# Antibody substitutions against a quinolinate phosphoribosyl transferase domain

The target is a quinolinate phosphoribosyl transferase C-terminal domain-containing protein from Gammaproteobacteria.

Target sequence (its residues carry no prefix): MIIKTLLYNKINLEADNYAQFEQMYMAEPDIIQLDKWSLEDVKKALDLLQLKQKDILLSVAGGVNKDNVSDYAKLGIRLFITSAPYYAPPEDIKVVIEKI

Starting antibody Fv (H: marks the heavy chain and L: the light, each numbered sequentially): VH: QVQLTESGPGLVAPSQSLSITCTVSGFSLSGYNIHWVRQPPGKGLEWLVVIQGGGNTDYNSALKSRLSISKDNSKSQVFLKMNSLQTDDTAMYYCARGLTMSYWGQGTTLTVSS VL: DIELTQSPATLSVTPGDSVSLSCRASQSIFFGFHWYQQKSHESPRLLIKYWFYLLSGIPSRFSGSGSGTDFTLSINSVETEDFGMYFCQQDEEDPLTFGGGTKLEIK

In silico complex, binder last:
Amino acid sequence: MIIKTLLYNKINLEADNYAQFEQMYMAEPDIIQLDKWSLEDVKKALDLLQLKQKDILLSVAGGVNKDNVSDYAKLGIRLFITSAPYYAPPEDIKVVIEKI
Amino acid sequence: QVQLTESGPGLVAPSQSLSITCTVSGFSLSGYNIHWVRQPPGKGLEWLVVIQGGGNTDYNSALKSRLSISKDNSKSQVFLKMNSLQTDDTAMYYCARGLTMSYWGQGTTLTVSS
Amino acid sequence: DIELTQSPATLSVTPGDSVSLSCRASQSIFFGFHWYQQKSHESPRLLIKYWFYLLSGIPSRFSGSGSGTDFTLSINSVETEDFGMYFCQQDEEDPLTFGGGTKLEIK
């Protein structure tokens, strides 16, 4: 799969932690990238967005590999940002490879 | 609460110019994209133009020679101007907010007729 | 420009039927693909963004799928409030374009 960077047209914000995310979501950016977030914190953010009815797409970057991608996908994450070699993800999951 | 409201002249003669306004509330125009989209009666949607929060614009190239968008952040208003109107410019005109257009106004009808 | 071709133009169904609406793009779309609903005399309403993301307040009977040039909106067990127009839209590249629409109507 050819991976395109969404960043130059669509990425609004990157959050390094939950506290930054809490400052961002009220502005209703289209996409917030979660950098190196645990499954627990990703779920917490997803639950907050559902509770507040904010339609923000969360992407996950950093530390995602073939062994753990399904755990994030089970939470509902469908967009992953990785520097890892090309993978053949499930059809309904998008992977963006950034140049280092 | 986010709201967008379009207002315009309703009826305009051919060859004249359209000027319509999108008035917004519940957010600052400096932080968000505003699009204009039109819909001829009984037909589909046509994207016209976007003005970004920072003021950059991008126009549908098929209409670019006739379109102009501007805004006044202090008045919470976005302005669309279209020159050289023809009868096939008759449509409902909407403004919408966001990178994806998730908030829409109710639209304002423009009829171009002799 | 990316041209979007929706099929069928009209889809006549009985409430309770499950349906699929097709949108085909003239070029491959990686992310920027969206679905809108428009009921009679209303503004368009964003249903699904980025081919899969169901907006809050939209019933779970709606779902989106697809990749590349072929995209599908599915409605599992159509309800009477679902009748209306459905448009696909891309913002993968400028200019933003909409499909011609599919009218979902009662049989």

All structures and binding changes here are computed predictions, unconfirmed by measurement.

## Round 1

In the starting design, L:Trp51 in CDR-L2 packs against Asp92 and Lys94, while L:Asp91 in CDR-L3 makes a salt bridge and a backbone hydrogen bond with Lys10. With alanine in place of L:Trp51 and serine in place of L:Asp91, would the antibody lose grip?

Yes, its predicted grip loosens, and both substitutions are dropped. No reliable pose emerges. Losing a broad ring, a charge pair or both could be responsible.

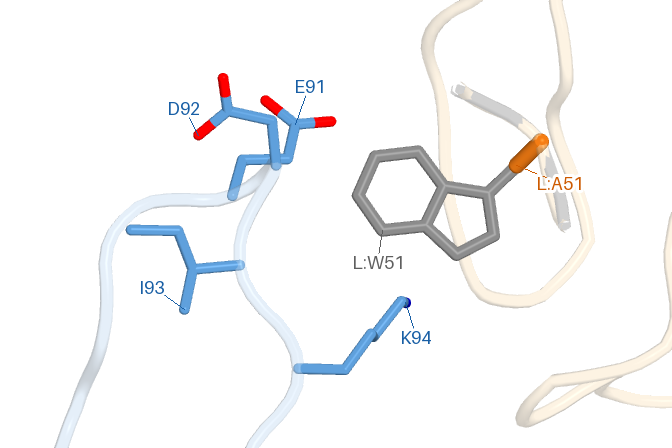
Alanine in place of L:Trp51, overlaid on the earlier pose near Asp92 and Lys94, with the old side chain gray, the new one orange and target residues blue. Only one of the repeated predictions is pictured each time, with dashes for its possible hydrogen bonds; the text goes by what most predictions agree on, which may be fewer bonds.

## Round 2

L:Ser28 has no steady target contact, whereas L:Tyr50 packs against Lys10, Asp30, Ile31 and Leu57 and hydrogen-bonds to Asp30. Should histidine in place of L:Ser28 and arginine in place of L:Tyr50 bind worse than the working design?

Yes, the pair is predicted to bind far worse and is discarded. The pose is too uncertain to read, but arginine may be a poor substitute for a ring beside hydrophobic Ile31 and Leu57.

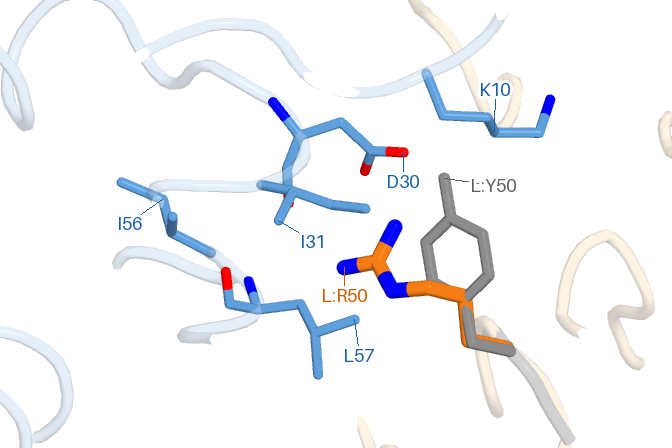
Arginine in place of L:Tyr50, overlaid on the earlier pose near Lys10, Asp30, Ile31 and Leu57.

## Round 3

H:Gly98 in CDR-H3 makes no lasting contact. How would asparagine in place of H:Gly98 change engagement with the target?

It strengthens predicted engagement and joins the working design. The asparagine only grazes Ile11, Glu28 and Asp30, but H:Asn33, H:Gln52 and H:Leu99 gain contacts with Asn9, while L:Lys49 and L:Tyr50 release Asp30. Replacing flexible glycine may settle the loop and seat the heavy chain against Asn9.

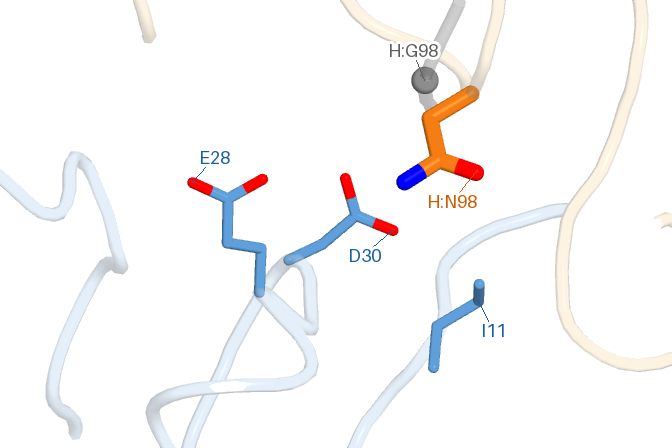
Asparagine in place of H:Gly98, with Ile11, Glu28 and Asp30.

## Round 4

L:Phe31 packs against Leu6, Leu57, Leu79 and Lys94, L:Phe52 against Leu57 and Arg78, and L:Tyr53 against Asp55, which it also hydrogen-bonds. With valine in place of L:Phe31, glycine in place of L:Phe52 and phenylalanine in place of L:Tyr53, do we lose affinity?

Yes, predicted affinity falls steeply, and none is kept. There is no dependable pose. The set removes a hydroxyl and much of the nonpolar cover for the target's leucines, and either loss could matter.

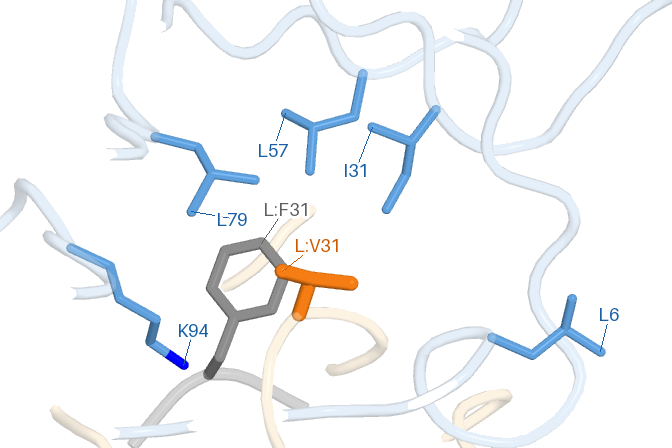
Valine in place of L:Phe31, with Leu6, Ile31, Leu57, Leu79 and Lys94.

## Round 5

L:Phe30 in CDR-L1 rests against Leu6, Lys94 and Val95, and its backbone hydrogen-bonds to Lys94. Would glutamine in place of L:Phe30 loosen the antibody's grip?

Yes, the modelled grip loosens, so phenylalanine stays. Glutamine keeps the backbone bond and adds one to the backbone of Val95, but the ring's packing disappears. Neighboring L:Phe31 also trades Leu6 and Lys94 for Ile31, and H:Leu99 leaves Asn9. These combined losses probably outweigh the new bond.

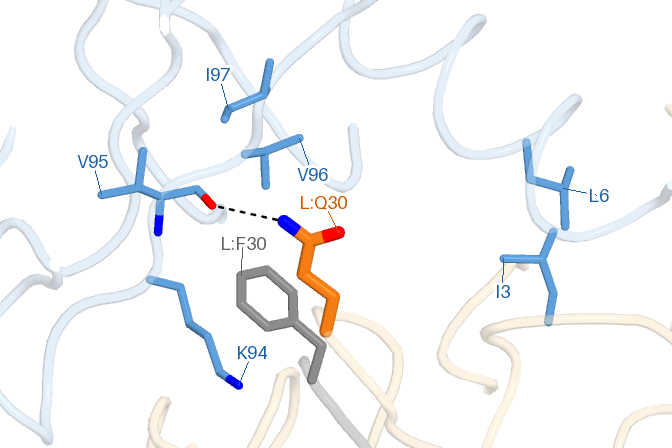
Glutamine in place of L:Phe30, with Leu6, Lys94, Val95 and Val96.

## Round 6

H:Leu99 packs against Asn9 and Lys10, and L:Leu96 in CDR-L3 has no steady contact. Should we expect worse binding from proline in place of H:Leu99 and histidine in place of L:Leu96?

No, the pair is predicted to bind better, and both are carried forward. Proline packs against Glu28 and Asp30, and histidine reaches Tyr8. H:Asn98 and the backbone of H:Thr100 now hydrogen-bond to Asp30, and H:Asn33 meets Ile11. Proline may stiffen CDR-H3 in a useful shape, though its share cannot be separated from histidine's.

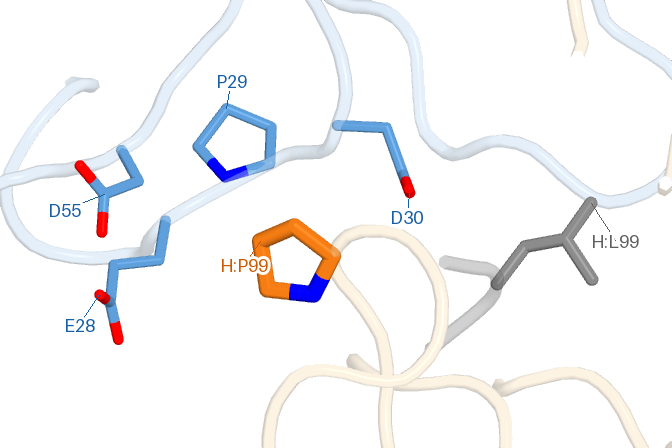
Proline in place of H:Leu99 near Glu28, Pro29 and Asp30, with the earlier binder overlaid on the new pose.

## Round 7

H:Tyr32 in CDR-H1 lies against Ala27 and hydrogen-bonds to its backbone, while H:Pro99 packs against Glu28 and Asp30. How would valine in place of H:Tyr32 and arginine in place of H:Pro99 affect engagement?

They greatly weaken computed engagement and are set aside. No trustworthy pose results. Valine's side chain cannot hydrogen-bond, and arginine, despite the nearby acids, may crowd the site or unsettle the loop.

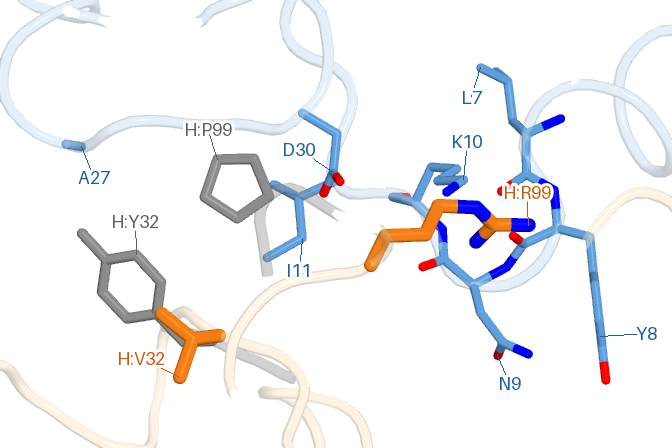
Arginine in place of H:Pro99 and valine in place of H:Tyr32, overlaid on the earlier pose near Asn9, Lys10, Ala27 and Asp30.

## Round 8

L:Tyr50 in CDR-L2 now packs against Lys10 and Leu57. If we put leucine in place of L:Tyr50, do we lose affinity?

Yes, predicted affinity drops sharply, so tyrosine stays. Leucine packs against Ile31 and Leu57 but misses Lys10. L:Tyr53 gains contacts with Ile56 and Leu57, while H:Asn33 and H:Gln52 lose their bonds to Asn9. Hydrophobicity alone seems insufficient here, and tyrosine's shape may help seat both chains.

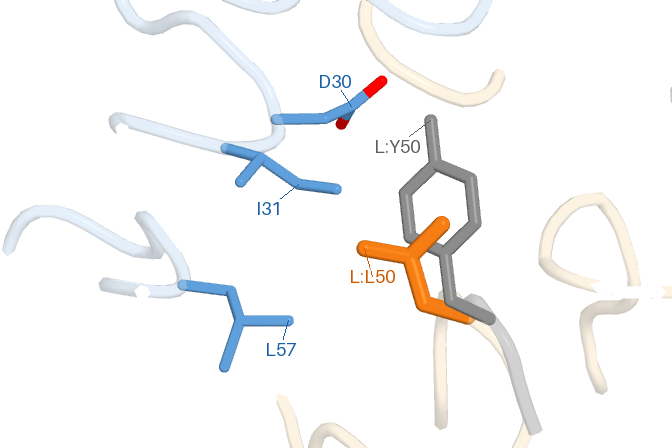
Leucine in place of L:Tyr50 near Asp30, Ile31 and Leu57, with the earlier binder overlaid on the new pose.

## Round 9

L:Ser56 touches Gln53 and hydrogen-bonds to Asp55, L:Asp91 forms a salt bridge with Lys10, and L:His96 packs against Tyr8. Would the grip slacken with threonine in place of L:Ser56, isoleucine in place of L:Asp91 and aspartate in place of L:His96?

Yes, it is predicted to loosen, and the set is dropped. Threonine preserves serine's contacts, but isoleucine merely brushes Asn9 and aspartate makes no steady contact. Asp30 regains L:Lys49 and L:Tyr50 while losing H:Asn98. The CDR-L3 changes are the likelier cause, since they give up the Lys10 bridge and the Tyr8 packing.

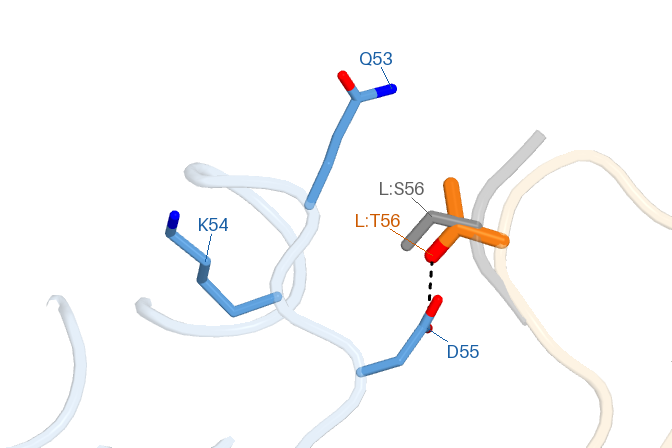
Threonine in place of L:Ser56, with Gln53, Lys54 and Asp55.

## Round 10

L:His34 only grazes Lys10, and L:Leu54 has no regular contact. Should tryptophan in place of L:His34 and lysine in place of L:Leu54 bind worse than the working design?

Yes, far worse by prediction, and neither is retained. The pose is unreliable, and the old contacts do not explain the loss. Bulky tryptophan might crowd the space around Lys10.

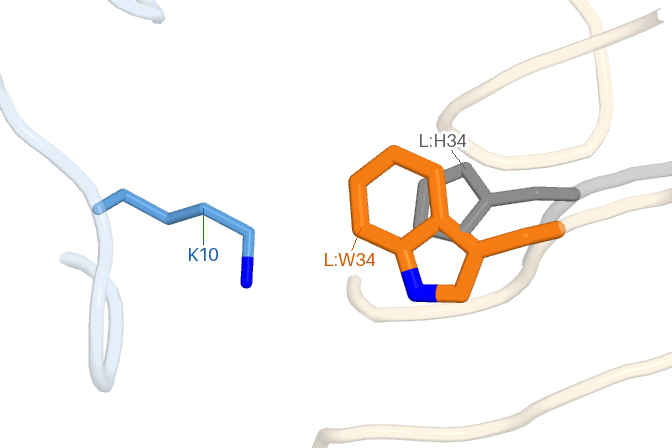
Tryptophan in place of L:His34, with Lys10.

## Round 11

H:Asp58 in CDR-H2 packs against and hydrogen-bonds to Tyr8. L:Phe31 covers Leu6, Ile31, Leu57 and Leu79, and L:Tyr53 rests on Asp55. How would engagement change with proline in place of H:Asp58, serine in place of L:Phe31 and serine in place of L:Tyr53?

Predicted engagement weakens greatly, and the working design stands. Proline just brushes Asn9, L:Ser31 skims Leu6 and Leu7, and L:Ser53 has no lasting contact. Serine is probably too small and polar for the hydrophobic patch, although all three positions lose contacts.

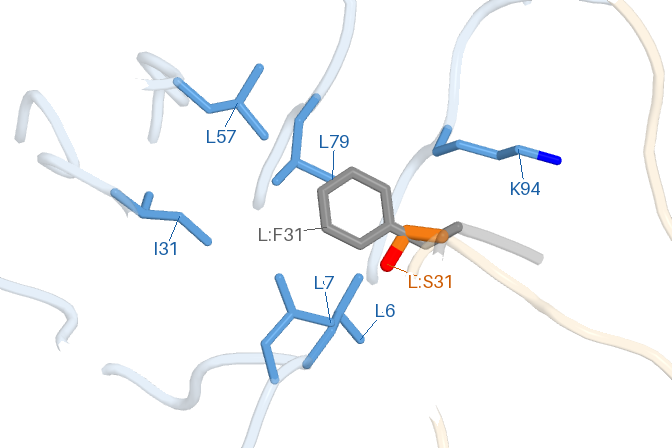
Serine in place of L:Phe31, with Leu6, Leu7, Ile31, Leu57 and Leu79.

## Round 12

H:Tyr32 still packs against Ala27 and bonds to its backbone, and H:Asn98 hydrogen-bonds to Asp30. With glycine in place of both H:Tyr32 and H:Asn98, do we lose affinity?

Yes, computed affinity falls a long way, so both are rejected. Neither glycine holds the target, H:Asn33 loses Asn9 and Ile11, and H:Pro99 leaves Glu28. L:Tyr50 regains Asp30, but the missing side chains and added flexibility probably loosen the heavy-chain loops.

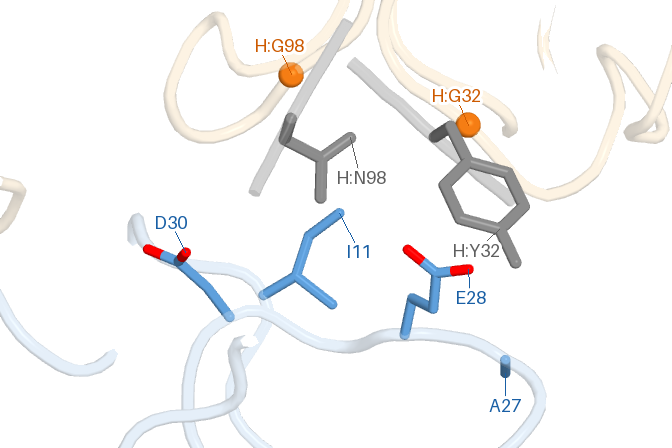
Glycine in place of H:Tyr32 and H:Asn98, with Ile11, Ala27, Glu28 and Asp30.

## Round 13

H:Tyr32 holds Ala27. L:Phe30 packs against Leu6, Lys94 and Val96 and makes a backbone bond to Lys94, while L:Phe31 covers Leu6, Ile31, Leu57 and Leu79. Would the antibody lose grip with histidine in place of H:Tyr32, aspartate in place of L:Phe30 and isoleucine in place of L:Phe31?

No, its predicted grip tightens, and all three enter the working design. Histidine keeps the bond to the Ala27 backbone, aspartate keeps the backbone bond to Lys94, and isoleucine packs against Leu6, Leu79 and Lys94. H:Val50 gains Asn9, H:Asn98 bonds to the Glu28 backbone, and H:Thr100 bonds to Lys10, which L:Tyr50 releases.

Unlike in round 5, position L:31 holds Leu6 and Lys94, which may make the ring at L:30 dispensable. No single substitution can be credited.

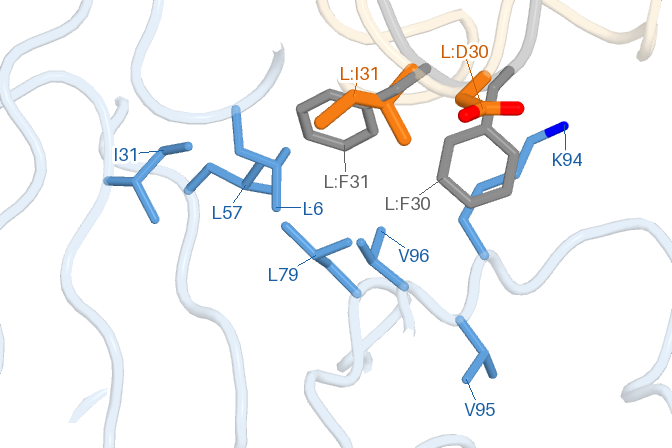
Isoleucine in place of L:Phe31 and aspartate in place of L:Phe30, with Leu6, Leu79, Lys94 and Val96.

## Round 14

H:Gln52 hydrogen-bonds to Asn9, and L:Asp94 in CDR-L3 packs against and hydrogen-bonds to Tyr8. Should glutamate in place of H:Gln52 and phenylalanine in place of L:Asp94 bind worse?

No, predicted binding is about the same, and the pair is not adopted. Glutamate keeps the Asn9 bond, while phenylalanine packs against Tyr8 and Asn9. That packing may offset the lost hydrogen bond and the loss of H:Asp58's packing on Tyr8.

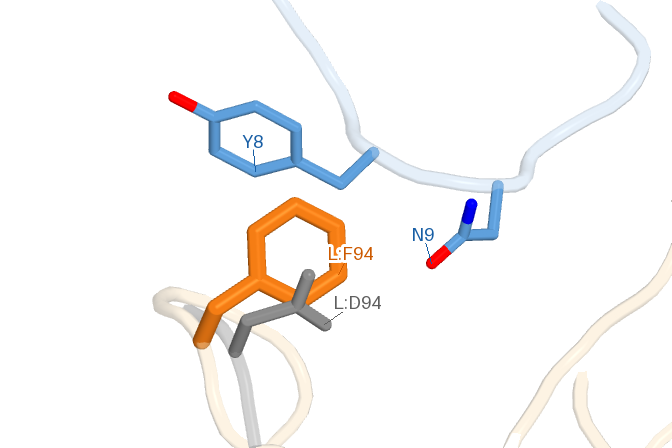
Phenylalanine in place of L:Asp94, with Tyr8 and Asn9.

## Round 15

H:Thr100 hydrogen-bonds to Lys10 and, through its backbone, to Asp30. H:Met101 has no steady contact, and L:Asp94 holds Tyr8. What happens to engagement with serine in place of H:Thr100, leucine in place of H:Met101 and phenylalanine in place of L:Asp94?

Modelled engagement weakens, and none is kept. Serine retains only the Asp30 bond, leucine stays off the target, and phenylalanine again meets Tyr8 and Asn9. H:Val50 and H:Gln52 both lose Asn9. Since phenylalanine was tolerated in round 14, the CDR-H3 substitutions are the likelier cause.

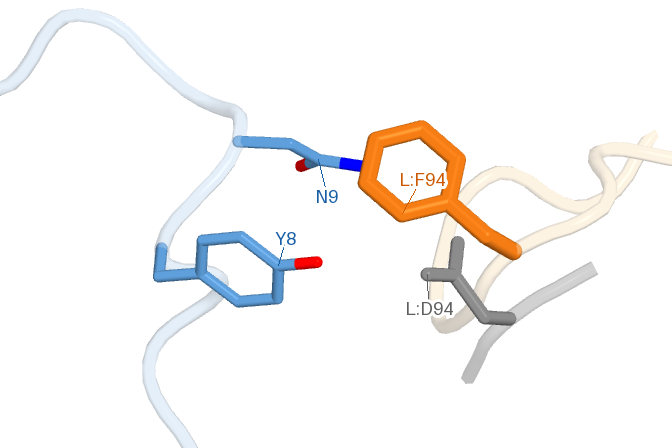
Phenylalanine in place of L:Asp94, shown beside Tyr8 and Asn9.

## Round 16

H:Gly31 in CDR-H1 lightly brushes Ile11. If we put methionine in place of H:Gly31, do we lose affinity?

No, predicted affinity is about unchanged, and glycine stays. Methionine only skims Met1 and Ile11, while H:Asn98 loses its bond to Glu28 and L:Trp51 leaves Asp92. The position probably lies at the rim, where extra bulk buries little.

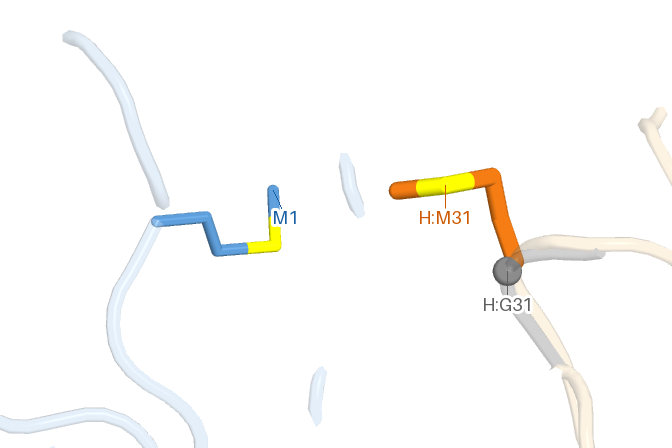
Methionine in place of H:Gly31, with Met1.

## What the predictions favor

The best design comes from round 13 and carries H:His32, H:Asn98, H:Pro99, L:Asp30, L:Ile31 and L:His96. It is predicted to bind far better than the start, with moderate confidence in its interface.

Final sequences: VH: QVQLTESGPGLVAPSQSLSITCTVSGFSLSGHNIHWVRQPPGKGLEWLVVIQGGGNTDYNSALKSRLSISKDNSKSQVFLKMNSLQTDDTAMYYCARNPTMSYWGQGTTLTVSS VL: DIELTQSPATLSVTPGDSVSLSCRASQSIDIGFHWYQQKSHESPRLLIKYWFYLLSGIPSRFSGSGSGTDFTLSINSVETEDFGMYFCQQDEEDPHTFGGGTKLEIK

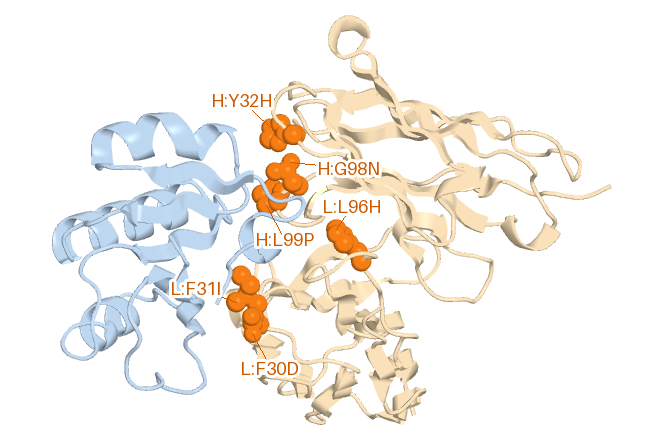
The final complex, with the target pale blue, the binder pale orange and side chains that differ from the start as orange spheres.

Along the target's Tyr8–Lys10 loop, the predictions favor polar partners: H:Asn33, H:Gln52, H:Asp58 and L:His96 for Asn9, and H:Thr100 and an acid at L:91 for Lys10. Tyr8 appears to accept aspartate or phenylalanine at L:94.

Across Ala27–Asp30, they favor a hydrogen-bonding ring at H:32, asparagine and proline at H:98 and H:99, and the retained salt bridge from H:Arg97 to Glu28.

Leu6, Leu57 and Leu79 suit sizeable nonpolar surfaces, supplied by L:Ile31, L:Tyr50 and L:Phe52. L:Trp51 covers Asp92 and Lys94, and the hydroxyl-bearing L:Tyr53 and L:Ser56 bond to Asp55.

The predictions disfavor leucine at L:50 and glutamine alone at L:30. With less certainty, because these changes came in groups, they also disfavor shrinking the CDR-L2 rings, removing the acid at L:91, placing very small residues at H:32 or L:31, and adding bulk at L:34 or H:99.